Target, the calponin-homology domain of zebrafish [F-actin]-monooxygenase mical2b: EVRPGRLLLWCQNQTQDYRGVNVTDLNTSWRSGLALCALIHRQRPELIDFDSLNEADCAKNNQLAFDVAEREFGIQPVTTGKEMDAERGPDKLIMVLYLSKFYE

Starting binder, a nanobody: QVQLQESGGGLVQPGGSLRLSCAASGFTFSDYLMYWVRQAPEKGLEWVSNISPRGESKYYKDSVKGRFTVSRDNAKNTLYLQMNSLKPEDAAQYYCAAFTYTDFKEEEYRGQGTQVTVSS

Computed backbone of the complex, before any changes:
């Protein structure tokens, strides 16, 4: 069971103190990919070189996170880095669906 | 009462094509993200493809990208999966599923599935 308020709070806790990461929602805050990379780094710091990431590389950062999460945690992606970098921004339903898999 | 009814499965030769359909009722189809998952014998559910409520965003698992096309017709409350260049590894029970989110609860539905068999 995952409710949005609990998911958001969990994400905020897990990404606390990561540079360039300020999670305030379940869609727009995730565009740069730094938040997803922070979630992974918090669990297994060796999987992502967080300090090397550039906030402007939205598609690249997100795709790295999706690939690492699938490889290391078995979490199947439901979108792509290119879609996260789309002008309209990340889709909230897509994000809730994906992040719930992390919370589990 | 929510219903998701898949159809269009069957037996096909490698390299062949099938078009799966999923007829939806009992909910506002255009508010839901729709997706296809599949399950081969003795394997877990595998995410295949999804499409946003208005069809603006689509996703495909790498192994099916370029071969499968997901689409939806919100006027007919129907989700589709066009499967081309089928391989033995695509053989599975294919399920249509729907997901949406409200302030008070998360709703997810899944159909009964339709079998796709690829003869080797």
């Amino acid at each position: 069971e995952v409710r949005p308020g609990r998911l958001l709070l969990w994400c905020q806790n897990q990404t606390q103190d990561y540079r360039g990461v300020n999670v305030t929602d379940l869609n727009t805050s995730w565009r740069s990919g730094l938040a997803l990379c922070a979630l992974i780094h918090r669990q297994r710091p060796e999987l992502i070189d967080f300090d090397s990431l550039n906030e402007a590389d939205c598609a690249k950062n997100n795709q790295l996170a999706f690939d690492v999460a699938e490889r290391e945690f078995g979490i199947q992606p439901v979108t792509t880095g290119k879609e996260m970098d789309a002008e309209r921004g990340p889709d909230k339903l897509i994000m809730v669906l994906y992040l719930s898999k992390f919370y589990e | 009462q929510v219903q998701l009814q898949e159809s269009g499965g069957g037996l096909v030769q490698p390299g062949g094509s099938l078009r799966l359909s999923c007829a939806a009722s009992g909910f506002t189809f255009s508010d839901y993200l729709m997706y296809w998952v599949r399950q081969a014998p003795e394997k877990g559910l595998e995410w295949v493809s999804n499409i946003s409520p208005r069809g603006e965003s689509k996703y495909y698992k790498d192994s099916v990208k370029g071969r499968f096309t997901v689409s939806r017709d919100n006027a007919k409350n129907t989700l589709y999966l066009q499967m081309n260049s089928l391989k033995p590894e695509d053989a599975a029970q294919y399920y249509c599923a729907a997901f949406t989110y409200t302030d008070f609860k998360e709703e997810e539905y899944r159909g009964q599935g339709t079998q796709v068999t690829v003869s080797s």

The site combines a largely hydrophobic helix face on the target (Leu93, Ile94, Val96 and Leu97) with the loop from Gln76 to Thr80 and the N-terminal stretch around Pro4. The nanobody's CDRs meet the helix, while its framework and CDR2 lie along the loop. Residues are numbered sequentially along each chain, without an antibody numbering scheme. All structures and outcomes here are model predictions, and none comes from an experiment.

## Variant 1: Lys58Tyr

Lys58, in the binder's CDR2, has no consistent contact with the target. With tyrosine in its place, predicted affinity increases, and this variant becomes the incumbent, the design on which further changes are made. The tyrosine finds no consistent partner either, so the contacts do not explain the gain.

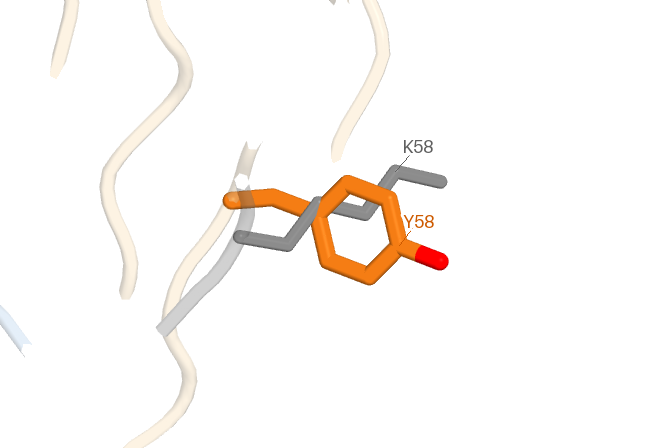
Lys58Tyr, with the old side chain gray and the new one orange; target residues, blue in other close-ups, are too distant to appear. Throughout, dashed lines are the polar contacts of just the one model drawn; the text counts only contacts that most of the models share.

## Variant 2: Tyr101Thr

In the incumbent, CDR3 residue Tyr101 hydrogen-bonds to the backbone of target Pro4 and rests against Lys92 and Val96. Threonine comes out behind in the prediction. It keeps only Val96, and binder Leu33 loses target Leu97. The short side chain probably cannot span this patch.

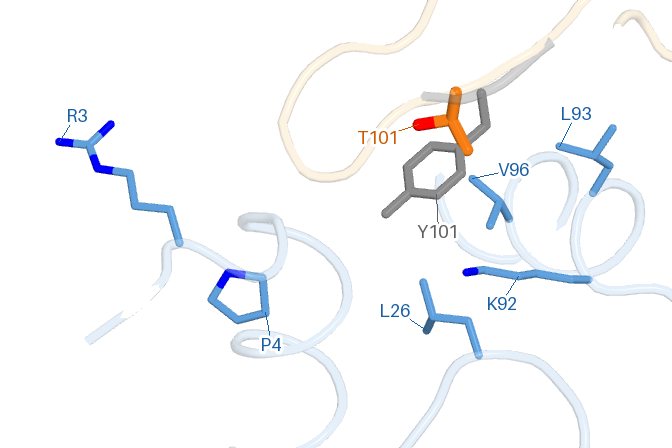
Tyr101Thr among target residues including Pro4, Lys92 and Val96.

## Variant 3: Tyr101Leu

Leucine replaces the same tyrosine, which touches target Pro4, Lys92 and Val96. Predicted affinity is about unchanged, and the incumbent stays. Leucine lies against target Lys92, Leu93 and Val96, suggesting that enough hydrophobic coverage can make up for the ring and its hydrogen bond.

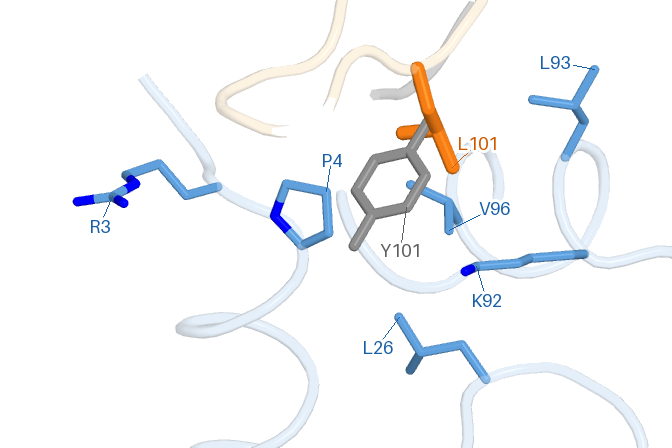
Tyr101Leu with target Pro4, Lys92, Leu93 and Val96 nearby.

## Variant 4: Glu56Tyr

Glu56 in CDR2 forms a salt bridge with target Arg88. Changing it to tyrosine makes the modelled interaction much weaker. The variant cannot be placed reliably on the target, so its contacts are unknown, but loss of the charge pair is a plausible cause.

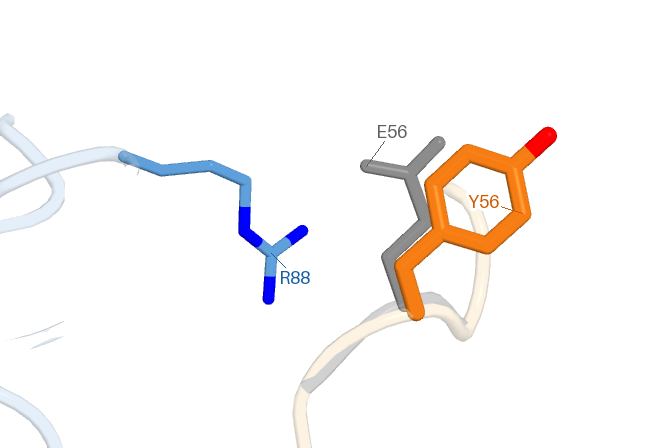
Glu56Tyr near target Arg88, with the variant overlaid on the earlier design's pose.

## Variant 5: Leu33Val

Leu33 in CDR1 sits against target Leu93, Ile94 and Leu97. Predicted affinity is far lower with valine, and no dependable binding arrangement emerges. Valine is still hydrophobic but is a carbon smaller, and may leave the space against the helix underfilled.

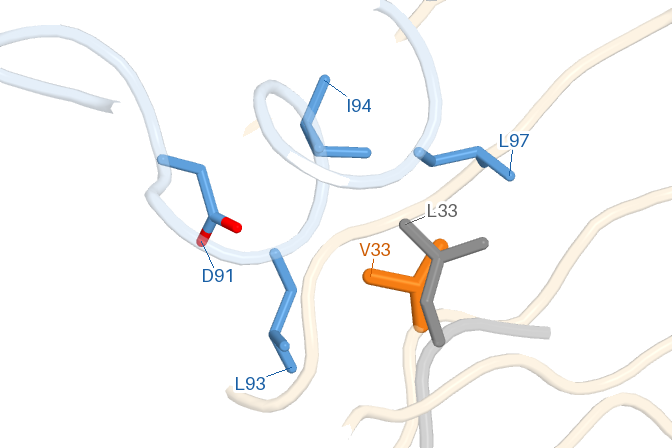
Leu33Val beside target Asp91, Leu93, Ile94 and Leu97.

## Variant 6: Pro53Lys

This change puts lysine in place of a CDR2 proline that leans on target Leu93. Predicted affinity decreases. Lysine only grazes that leucine, and a flexible, charged chain probably suits the nonpolar spot less well than a compact ring.

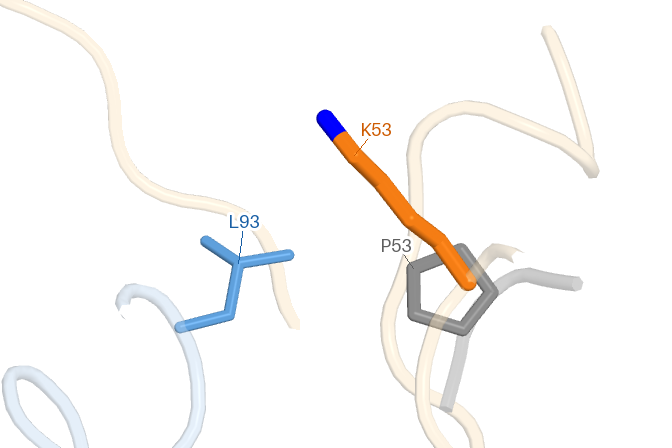
Pro53Lys next to target Leu93.

## Variant 7: Glu106Leu

Glu106 in CDR3 lies against target Val96. The leucine variant comes out far ahead in the prediction and becomes the incumbent. Leu106 contacts target Val2, while binder Tyr101 gains target Leu93 and binder Lys105 gains target Glu1. The benefit likely comes from removing a charge beside hydrophobic surface and seating CDR3 better against the target's N-terminal stretch.

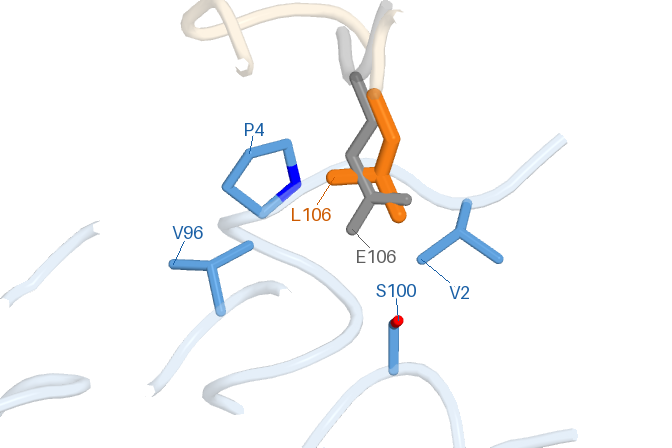
Glu106Leu with target Val2, Pro4, Val96 and Ser100.

## Variant 8: Thr100Ile

Thr100 in CDR3 makes only glancing contact with target Leu93. With isoleucine, predicted affinity decreases sharply, and the binder's placement becomes uncertain. So light a contact does not explain the loss; threonine's hydroxyl or smaller size may support the shape of the loop.

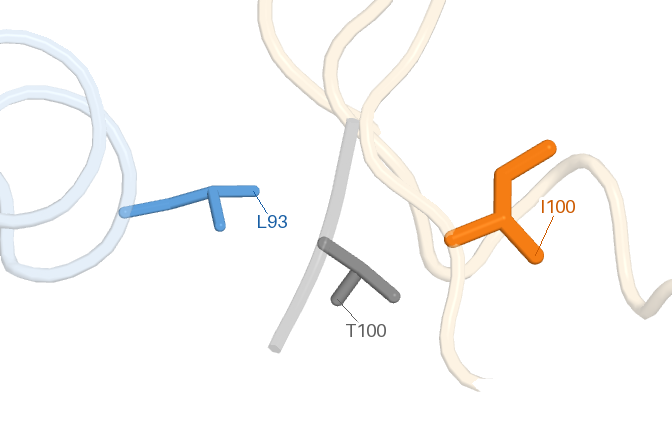
Thr100Ile near target Leu93, with the variant overlaid on the earlier design's pose.

## Variant 9: Phe99Leu

The ring of Phe99 in CDR3 covers target Leu93, Val96 and Leu97. The modelled interaction gets much weaker when leucine replaces it. Leucine reaches only Leu97, and binder Trp47 loses its packing against target Gln76. This part of the helix appears to need a broad side chain as well as a hydrophobic one.

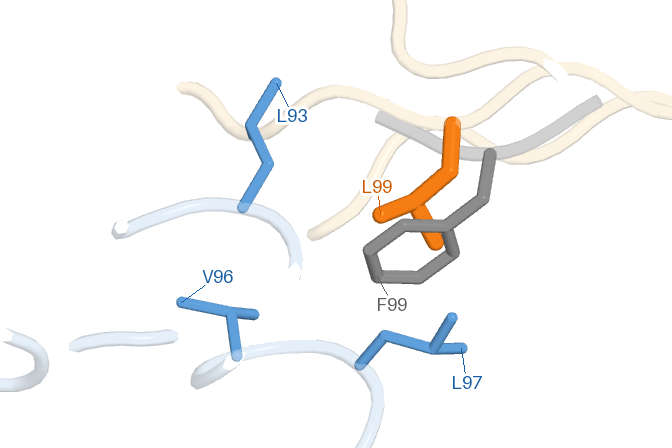
Phe99Leu facing target Leu93, Val96 and Leu97.

## Variant 10: Tyr59Asn

Tyr59 in CDR2 stretches along the target loop from Pro77 to Thr80. Predicted affinity is lower with asparagine, which touches target Glu83 instead. Binder Trp47 loses target Leu97 and its backbone hydrogen bond to Gln76 while gaining Pro77 and Thr79, and binder Tyr35 picks up Leu97. Without the ring, the binder seems to settle into a less favorable position.

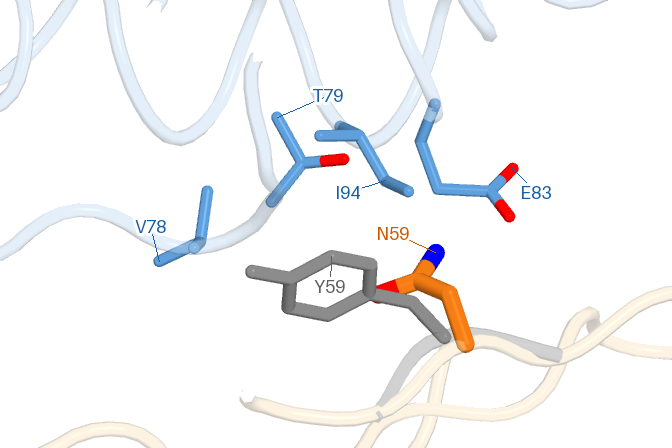
Tyr59Asn with target Val78, Thr79, Glu83 and Ile94, the old binder overlaid on the new pose.

## Variant 11: Glu108Val

Valine replaces Glu108, a CDR3 residue with no persistent target contact. The variant comes out about level in the prediction and is not carried forward. Valine also stays unengaged, which suggests that removing a charge achieves little outside the contact surface.

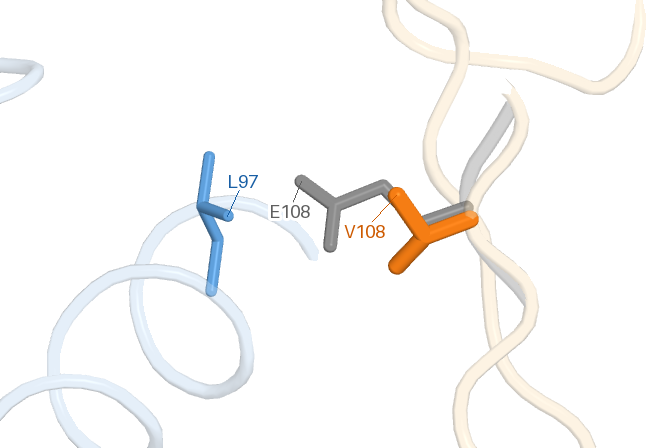
Glu108Val, with target Leu97 in view.

## Variant 12: Thr102Lys

Thr102 in CDR3 just brushes target Pro4. Lysine here makes the modelled interaction weaker. It finds no lasting partner, and two nearby contacts disappear: binder Tyr101 with target Leu93, and binder Lys105 with target Glu1. The long, charged chain may disturb how CDR3 sits.

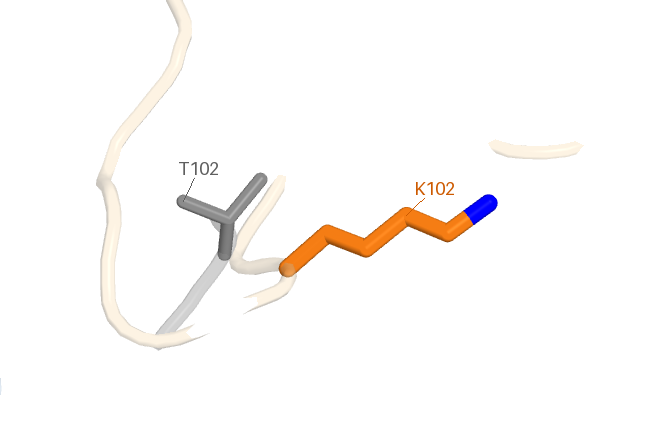
Thr102Lys, with no target residue near enough to be drawn.

## Variant 13: Tyr59Asp

Aspartate now replaces the CDR2 tyrosine that lines target Pro77, Val78, Thr79 and Thr80. This variant comes out far behind in the prediction, with no trustworthy bound structure. It probably pays both for losing the ring and for bringing a charge up to an uncharged stretch of loop.

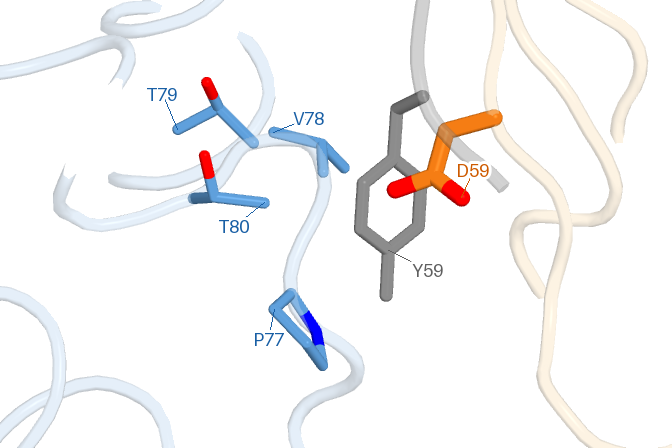
Tyr59Asp alongside target Pro77, Val78, Thr79 and Thr80.

## Variant 14: Lys105Gly

Lys105 in CDR3 rests against target Glu1. Predicted affinity is higher with glycine, and the change joins the incumbent. Gly105 only skims target Val2, Arg3 and Pro4, so new packing is an unlikely explanation. Glycine may let the loop turn more easily, or relieve repulsion between the lysine and target Arg3.

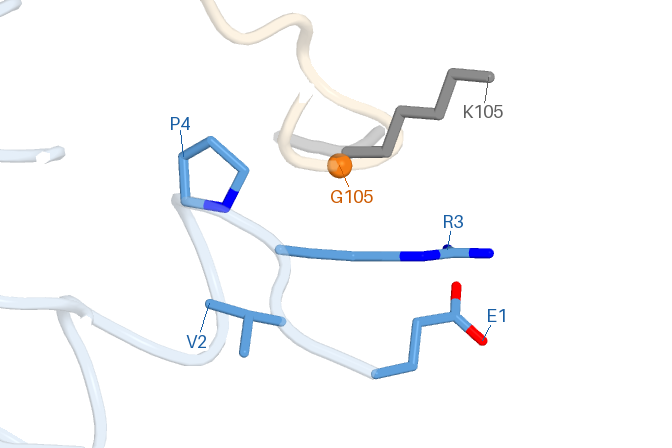
Lys105Gly beside target Glu1, Val2, Arg3 and Pro4.

## Variant 15: Tyr101Glu

Binder Tyr101 now contacts target Pro4, Lys92, Leu93 and Val96. On changing it to glutamate, predicted affinity decreases steeply. Only the Pro4 contact survives, and no salt bridge to Lys92 appears. Taken with threonine and leucine, this suggests that the position needs nonpolar bulk, even with a target lysine close by.

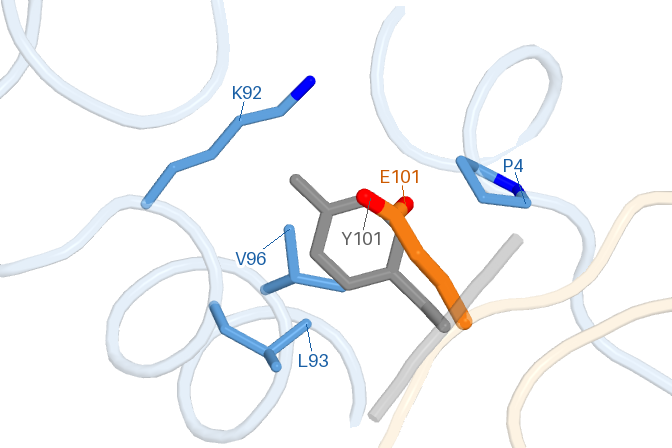
Tyr101Glu among target Pro4, Lys92, Leu93 and Val96.

## Variant 16: Asn50Thr

Asn50 in CDR2 hydrogen-bonds to the backbone of target Val78. The modelled interaction gets weaker with threonine, although it keeps that bond and adds contact with target Ile94. Binder Trp47 trades target Gln76, including the backbone hydrogen bond, for Pro77 and Thr79, and target Leu97 passes from binder Leu33 to Tyr35. Making the same bond with a shorter, branched side chain may pull the surrounding interface out of position.

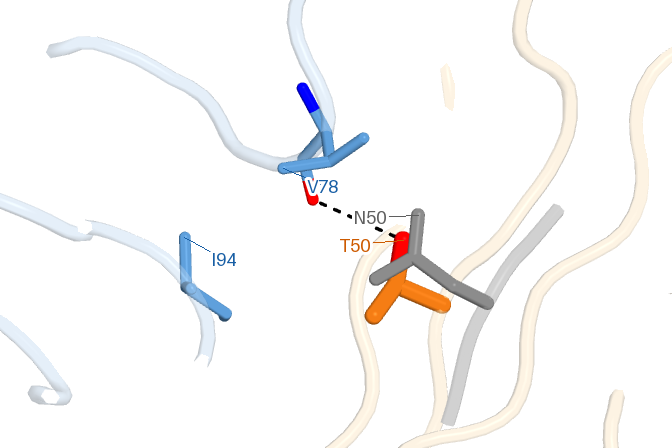
Asn50Thr with target Val78 and Ile94.

## Variant 17: Tyr59Ser

Serine takes the place of binder Tyr59, which spans target Pro77 to Thr80. The result is lower predicted affinity. Like asparagine, serine touches target Glu83 instead. Binder Trp47 leaves target Gln76 for Thr79, binder Tyr35 takes over target Leu97 from Leu33, and binder Asn50 gains target Ile94. A hydroxyl without the ring apparently cannot keep the binder aligned on the loop.

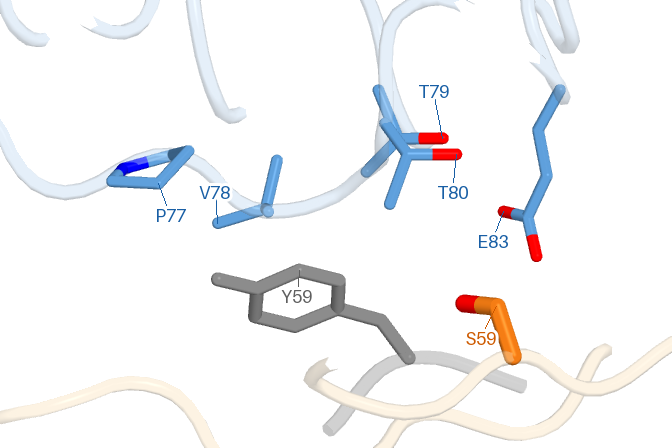
Tyr59Ser with target Pro77 to Thr80 and Glu83.

## Variant 18: Leu33Ile

Binder Leu33, in contact with target Leu93, Ile94 and Leu97, changes to its isomer. Predicted affinity holds roughly steady, and the incumbent keeps leucine. Isoleucine touches the same residues. Since it shares valine's branching near the backbone, size seems to matter more here than branching.

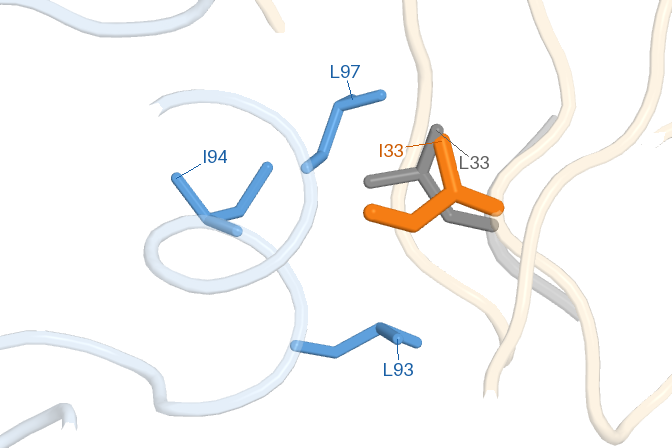
Leu33Ile facing target Leu93, Ile94 and Leu97.

## The final design and what the target wants

The best design overall carries Lys58Tyr/Lys105Gly/Glu106Leu: QVQLQESGGGLVQPGGSLRLSCAASGFTFSDYLMYWVRQAPEKGLEWVSNISPRGESYYYKDSVKGRFTVSRDNAKNTLYLQMNSLKPEDAAQYYCAAFTYTDFGLEEYRGQGTQVTVSS

Its predicted affinity is far higher than that of the starting binder, and its interface is modelled with confidence.

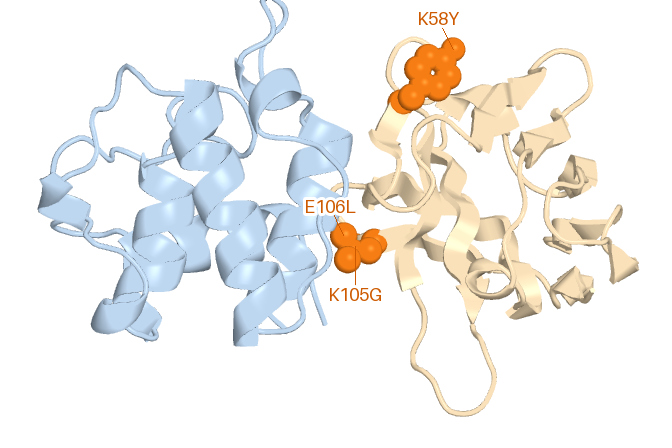
The whole final complex, with the target pale blue, the binder pale orange and the changes Lys58Tyr/Lys105Gly/Glu106Leu as orange spheres.

The predictions favor well-fitted hydrophobic cover over target Leu93, Ile94, Val96 and Leu97. On the binder, that means leucine or isoleucine at 33, proline at 53, phenylalanine at 99, and a large, mostly nonpolar residue such as tyrosine or leucine at 101. Toward the target's N-terminal stretch, they favor leucine at binder position 106 and glycine at 105.

Along the target loop, the preferred arrangement has binder Tyr59 lying across Pro77 to Thr80, binder Asn50 bonded to the Val78 backbone, and framework residues Leu45 and Trp47 making backbone hydrogen bonds to target Gln76. Those framework positions are not themselves varied. The predictions also favor binder Tyr58, Thr100 and Thr102 despite little direct contact, and Glu56, although its salt bridge to target Arg88 is not among the final design's contacts.

They disfavor trimming the hydrophobic side chains at binder positions 33 and 99, putting small polar residues at 59 or 101, and introducing the charges tried here: lysine at 53 or 102, and especially an acid at 59 or 101. New contacts that come at the expense of the hydrogen bond between binder Trp47 and target Gln76 are best avoided too, since every variant making that trade comes out behind in the prediction.